# Design review: an antibody Fv against ribonuclease P protein component

The target is the ribonuclease P protein component from the Terrabacteria group.

Target sequence: MKKQYRVKKSEEIEKIIKEKNYKSNPYLTLYKRNNTETGHFRYAISVGKKIGNAVERNRIKRLITAVIDNLSIDLDSSTDVFIIARVQIKELSYDELKKQLEYLFRKQKLIKGEKNG

Starting Fv, numbered sequentially along each chain: VH: QVQLEQSGAEVKKPGSSVKVSCKASGPPLRNHLVSWVRQAPGQGLEWMGRINPLYGITNYAQKFQGRVTFTADKSTATSYMELRSLKSEDTAVYYCARPGPGTEYFGLDVWGLGTTVTVSS VL: DIVMTQSPLSLPVIPGEPASISCRSSQSPPDPNIESSLDWYLQKPGQSPQLLIYLDFFRASGVPDRFSGSGSGTDFTLTISRVEAEDVGVYYCLQFHGDSPATFGGGTKLEIK

All structures, gains, losses and neutral effects here are computed estimates, not measurements.

## Light-chain I34L and S36V

Both substitutions lie in CDR-L1, where Ile34 grazes target Ser24 and Ser36 grazes target Tyr103. The pair is predicted to improve binding, and this candidate becomes the parent, the design on which further substitutions are made.

Light-chain Leu34 rests against target Ser24 and Asn25. Target Tyr103 gains a hydrogen bond with the light-chain Val36 backbone and contact with neighbouring Ser37. A closer fit may outweigh contacts lost by light-chain Asn33 and Glu35, though neither substitution can be credited alone.

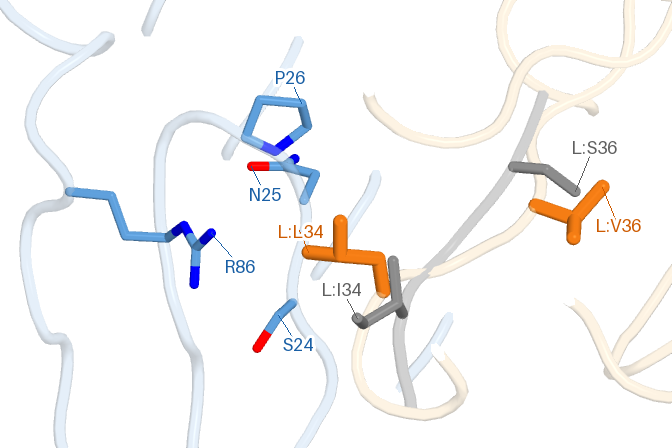
Light-chain I34L and S36V near target Ser24, Asn25 and Pro26, with old side chains gray, new ones orange and target residues blue. The close-ups each come from a single predicted structure, whose polar contacts are dashed; only those that persist from model to model count as bonds in the text.

## Heavy-chain P101S; light-chain L34I, F58D and S100G

Light-chain Leu34 contacts target Ser24 and Asn25, while Phe58 in CDR-L2 covers target Lys99, Glu102, Tyr103 and Arg106. The other two positions have no lasting contact. The result is a large predicted loss, with no reliable model of the complex. Stripping an aromatic ring from the target helix is one plausible cause.

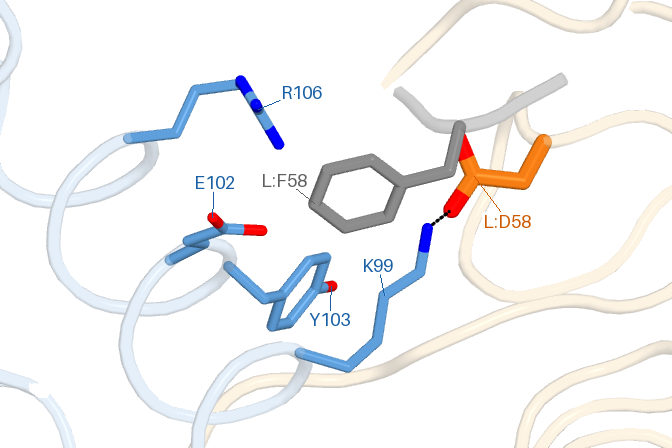
Light-chain F58D with target Lys99, Glu102, Tyr103 and Arg106.

## Heavy-chain R30G; light-chain E35Y, Y54F and D56W

Heavy-chain Arg30 forms a salt bridge with target Glu96. Light-chain Glu35 and Asp56 both pair with target Lys107, and framework Tyr54 contacts target Lys99. This set is predicted to impair binding severely, leaving the Fv's placement uncertain. Removing three complementary charges at once may be responsible.

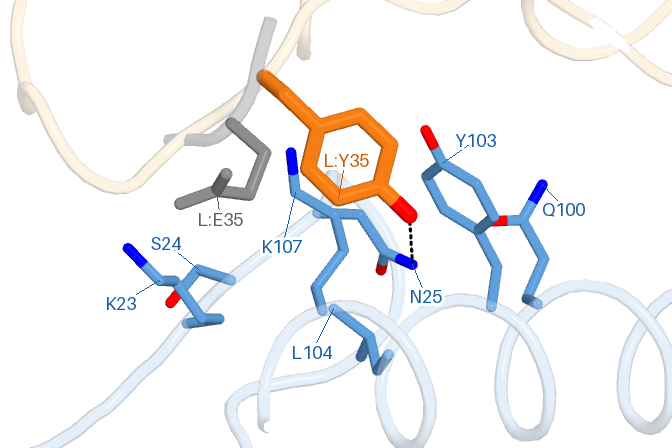
Light-chain E35Y among target Lys23, Ser24, Tyr103 and Lys107.

## Light-chain F57Y

Phe57 in CDR-L2 lies against target Tyr103, Arg106 and Lys107. Adding a hydroxyl brings a large predicted loss. Tyr57 keeps the first two contacts but loses Lys107, while light-chain Glu35 regains a salt bridge with target Lys23. The hydroxyl may be hard to accommodate, but these modest shifts do not explain so large an effect.

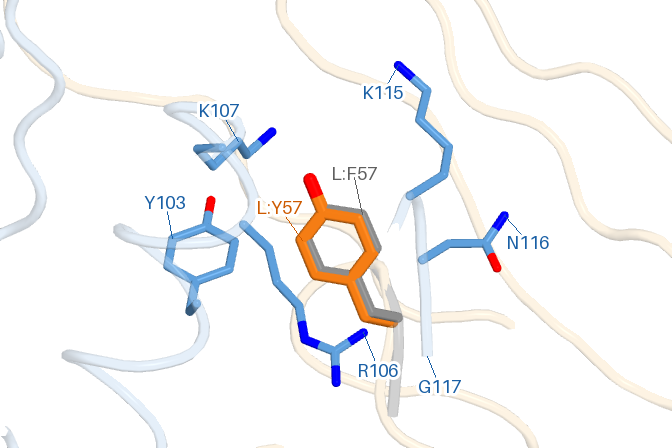
Light-chain F57Y beside target Tyr103, Arg106 and Lys107.

## Heavy-chain Y55S, T103P, Y105L and L108M

Tyr55 sits in CDR-H2 and the others in CDR-H3. Only Tyr105 reaches the target, brushing its Glu96. A predicted gain makes this candidate the parent.

Heavy-chain Pro103 takes over from neighbouring Glu104 in packing against target Asp95, Glu96 and Lys99. Heavy-chain Leu105 meets target Tyr27, Leu92 and Glu96. Proline may stiffen the loop while leucine covers a partly hydrophobic patch. The other two substitutions add no stable contact but could contribute indirectly.

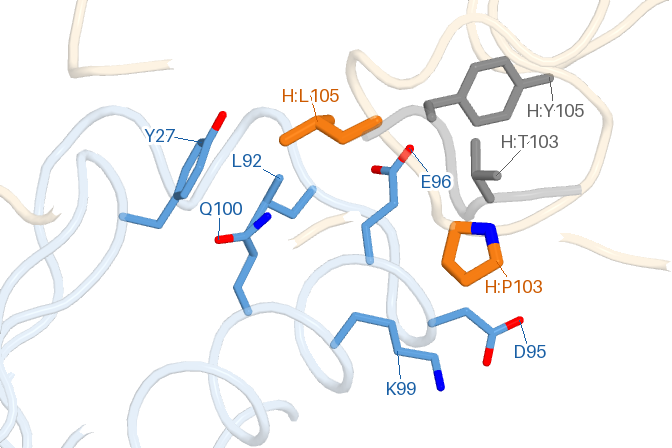
Heavy-chain Y105L and T103P with target Tyr27, Leu92, Asp95, Glu96 and Lys99.

## Light-chain L34Y

Leu34 in CDR-L1 touches target Ser24 and Asn25. With tyrosine there, predicted binding is essentially unchanged, and the parent keeps leucine. The ring shifts toward target Asn25 and Pro26. Light-chain Glu35 gains contact with target Lys107, while light-chain Asn33 and Ser37 each lose an interaction, suggesting an even trade.

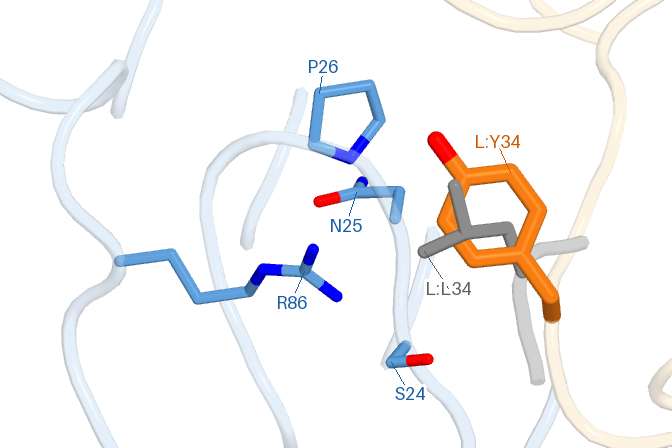
Light-chain L34Y near target Ser24, Asn25 and Pro26.

## Heavy-chain P103W; light-chain E35V, Y54E and F57Y

Heavy-chain Pro103 sits against target Asp95, Glu96 and Lys99. In the light chain, Glu35 contacts target Lys23, Ser24 and Tyr103, Tyr54 meets target Lys99, and Phe57 meets target Tyr103 and Arg106. Together the substitutions give a large predicted loss.

Heavy-chain Trp103 retains only target Glu96. Light-chain Val35 preserves the backbone hydrogen bond to target Ser24, and light-chain Glu54 makes a salt bridge with target Lys99. Reduced CDR-H3 packing and F57Y, already unfavorable alone, are likely contributors.

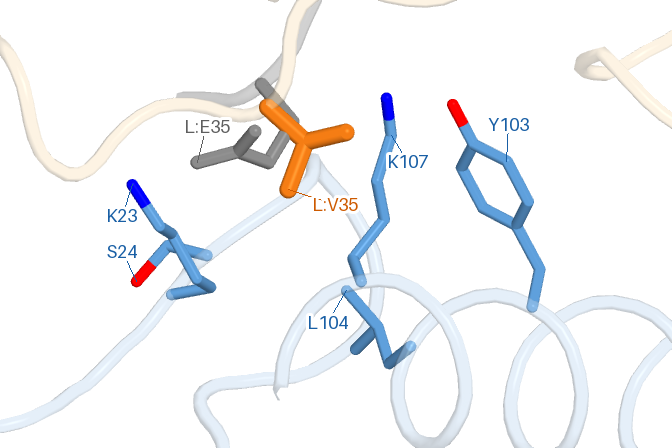
Light-chain E35V with target Lys23, Ser24, Tyr103 and Lys107.

## Heavy-chain P103Y; light-chain F58Y

Heavy-chain Pro103 and light-chain Phe58 share target Lys99, the first also touching target Asp95 and Glu96, the second target Glu102 and Tyr103. Replacing both is predicted to impair binding greatly. The heavy-chain tyrosine finds no stable partner. Light-chain Tyr58 hydrogen-bonds to target Glu102 but leaves target Tyr103. New polar contacts apparently cannot repay the lost packing.

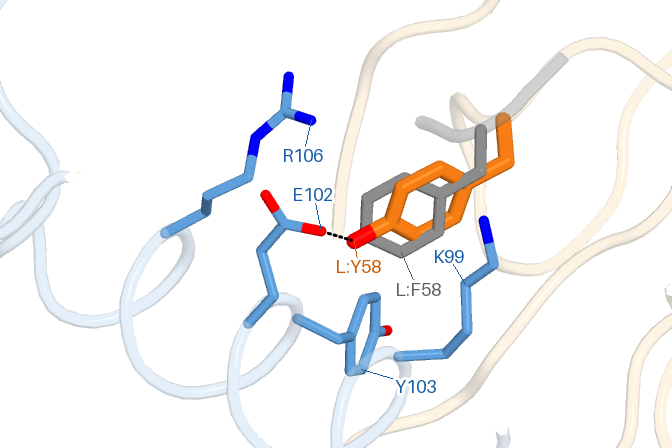
Light-chain F58Y beside target Lys99, Glu102, Tyr103 and Arg106.

## Light-chain F96R

Phe96 in CDR-L3 has no persistent contact with the target. Arginine yields a predicted gain and is carried forward in the new parent. It makes no steady contact either, so the contacts do not explain the result. An effect on loop shape or chain pairing is possible.

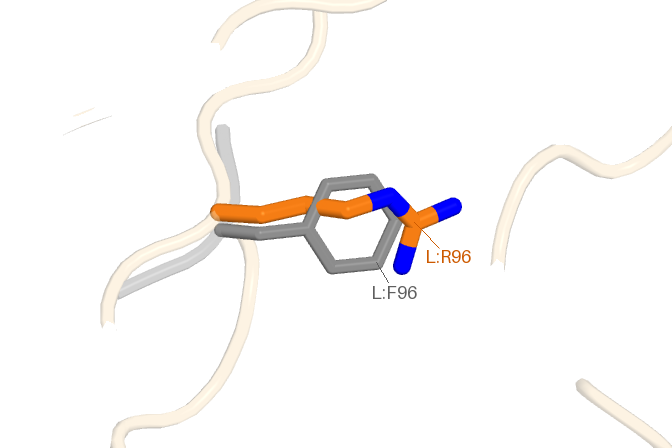
Light-chain F96R, with no target residue near enough to draw.

## Light-chain D56I

Asp56 in CDR-L2 rests on target Tyr103 and forms a salt bridge with target Lys107. The predicted loss from isoleucine is large, and no dependable binding geometry emerges. A branched hydrocarbon cannot pair with lysine's charge, which suggests that the carboxylate matters here.

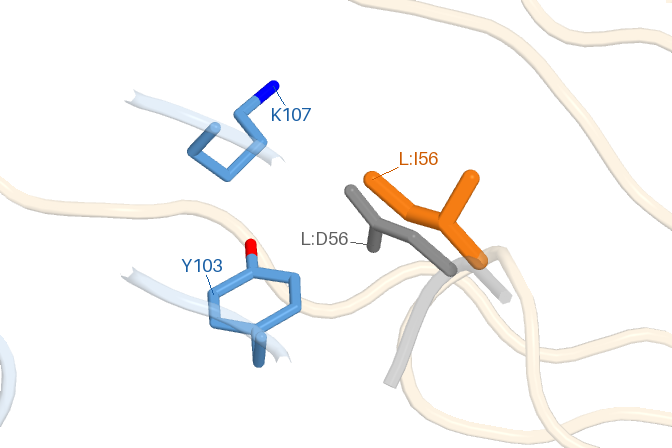
Light-chain D56I with target Tyr103 and Lys107.

## Light-chain L55N and F58D

In CDR-L2, Leu55 contacts target Lys99, Gln100 and Tyr103, while Phe58 spans target Lys99, Glu102, Tyr103 and Arg106. This candidate shows a large predicted loss. Light-chain Asn55 keeps only target Tyr103, and light-chain Asp58 only target Lys99, now with a salt bridge. Although charged, this helix seems to favor nonpolar cover over its tyrosine ring and long side-chain stems.

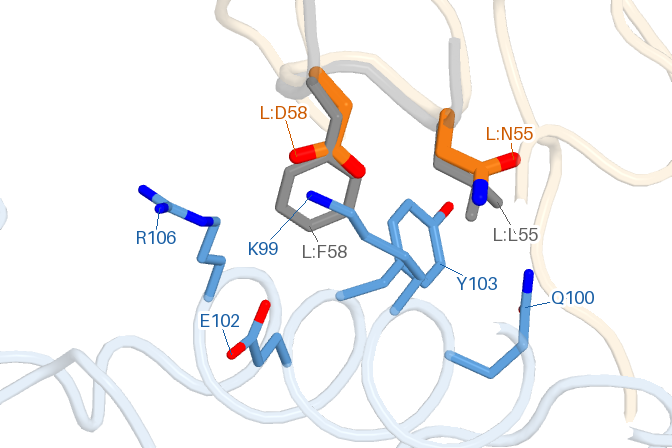
Light-chain F58D and L55N against target Lys99, Gln100, Glu102, Tyr103 and Arg106.

## Heavy-chain L105T; light-chain L55T

Heavy-chain Leu105 covers target Tyr27, Leu92 and Glu96, and light-chain Leu55 covers target Lys99, Gln100 and Tyr103. The two threonines are predicted to impair binding sharply, and the complex cannot be modelled with confidence. Shorter and more polar, threonine probably fills one or both sites poorly.

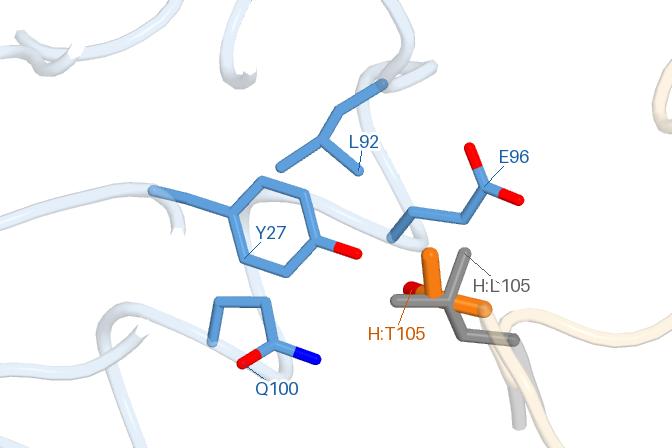
Heavy-chain L105T near target Tyr27, Leu92, Glu96 and Gln100.

## Heavy-chain R30Y; light-chain N33S, L34S and F58Q

Arg30 in CDR-H1 engages target Glu91, Ser93 and Glu96. In the light chain, Asn33 hydrogen-bonds to target Tyr22, Leu34 touches target Ser24 and Asn25, and Phe58 lies on the helix around target Tyr103. A large predicted loss follows, without a trustworthy structure. Several anchors change together, so the cause cannot be isolated.

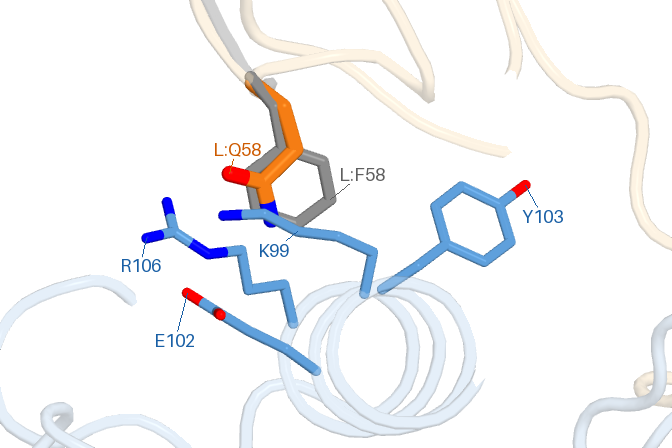
Light-chain F58Q, overlaid on the parent's pose, with target Lys99, Glu102, Tyr103 and Arg106.

## Heavy-chain R30N; light-chain N33A, F58L and G98E

Heavy-chain Arg30 and light-chain Asn33 and Phe58 hold the contacts just described, and Gly98 in CDR-L3 skims target Pro26. The predicted loss is again large, and the docking is uncertain. Leucine keeps position 58 hydrophobic, but its smaller surface, the removed polar groups or crowding by the new glutamate could each contribute.

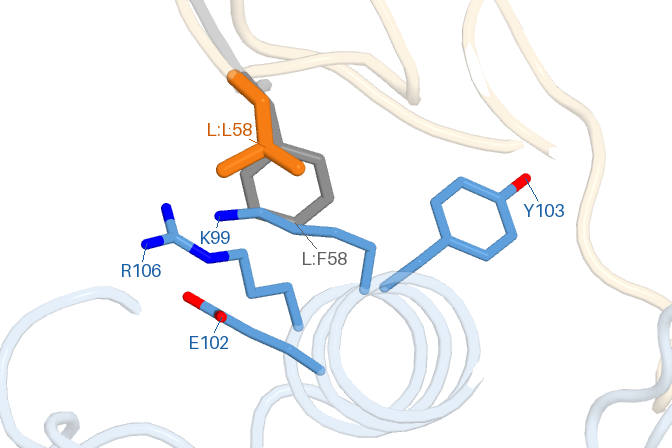
Light-chain F58L, overlaid on the parent's pose, with target Lys99, Glu102, Tyr103 and Arg106.

## Heavy-chain P103K; light-chain S37M

Heavy-chain Pro103 contacts target Asp95, Glu96 and Lys99, and light-chain Ser37 touches target Tyr103. The pair is predicted to impair binding, so the parent stands.

Light-chain Met37 adds contact with target Asn25, but heavy-chain Lys103 only grazes target Glu96. CDR-H3 appears to rearrange: its Phe106 gains contacts, its Leu105 leaves target Leu92, and its Glu104 approaches the like-charged target Glu96. Repulsion and lost proline packing may outweigh the additions.

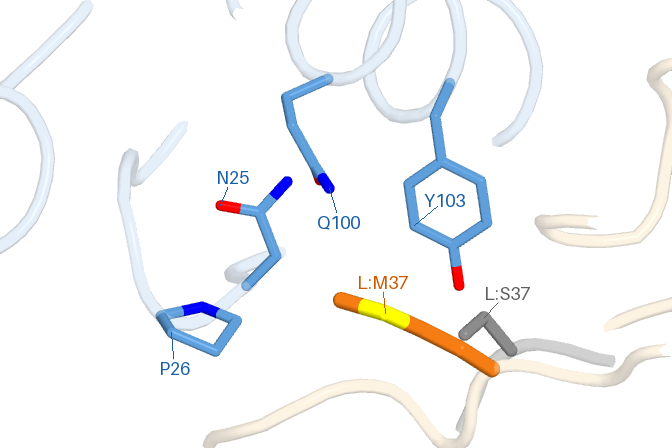
Light-chain S37M among target Asn25, Pro26, Gln100 and Tyr103.

## The substitutions carried forward

The best design combines heavy-chain Y55S, T103P, Y105L and L108M with light-chain I34L, S36V and F96R. It shows a large predicted gain over the start, with a confidently modelled interface.

Final sequence: VH: QVQLEQSGAEVKKPGSSVKVSCKASGPPLRNHLVSWVRQAPGQGLEWMGRINPLSGITNYAQKFQGRVTFTADKSTATSYMELRSLKSEDTAVYYCARPGPGPELFGMDVWGLGTTVTVSS VL: DIVMTQSPLSLPVIPGEPASISCRSSQSPPDPNLEVSLDWYLQKPGQSPQLLIYLDFFRASGVPDRFSGSGSGTDFTLTISRVEAEDVGVYYCLQRHGDSPATFGGGTKLEIK

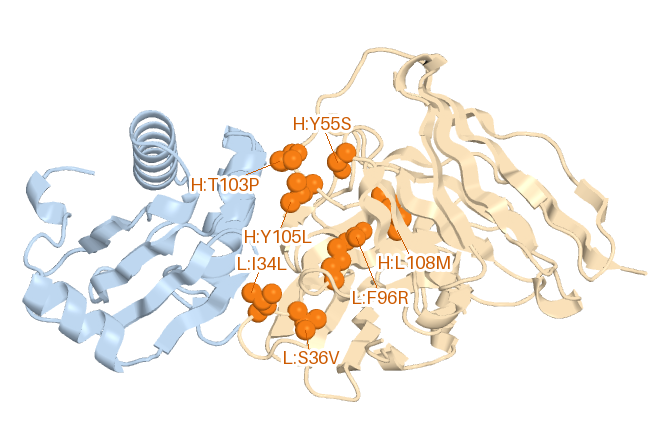
The final complex, with the target pale blue, the binder pale orange and side chains that differ from the start as orange spheres.

## What the predictions favor

The predictions favor nonpolar cover of the target helix from Lys99 to Lys107, supplied by light-chain Tyr54, Leu55, Phe57 and Phe58, with acidic light-chain Asp56 facing target Lys107. Along target Tyr22 to Asn25, they favor hydrogen bonds from light-chain Asn33 and the Glu35 backbone, with leucine or tyrosine at position 34. Light-chain Val36 and Ser37 help hold target Tyr103, and light-chain Arg96 is preferred for reasons unknown.

In the heavy chain, the favored arrangement has compact Pro103 against target Asp95, Glu96 and Lys99, hydrophobic Leu105 against target Tyr27 and Leu92, and basic Arg30 paired with target Glu96.

The clearest substitutions to avoid are light-chain D56I and F57Y, each a large predicted loss alone. Evidence from combined substitutions also argues, less firmly, against polar residues at light-chain 55 or 58 and heavy-chain 105, bulky residues at heavy-chain 103, and removing heavy-chain Arg30.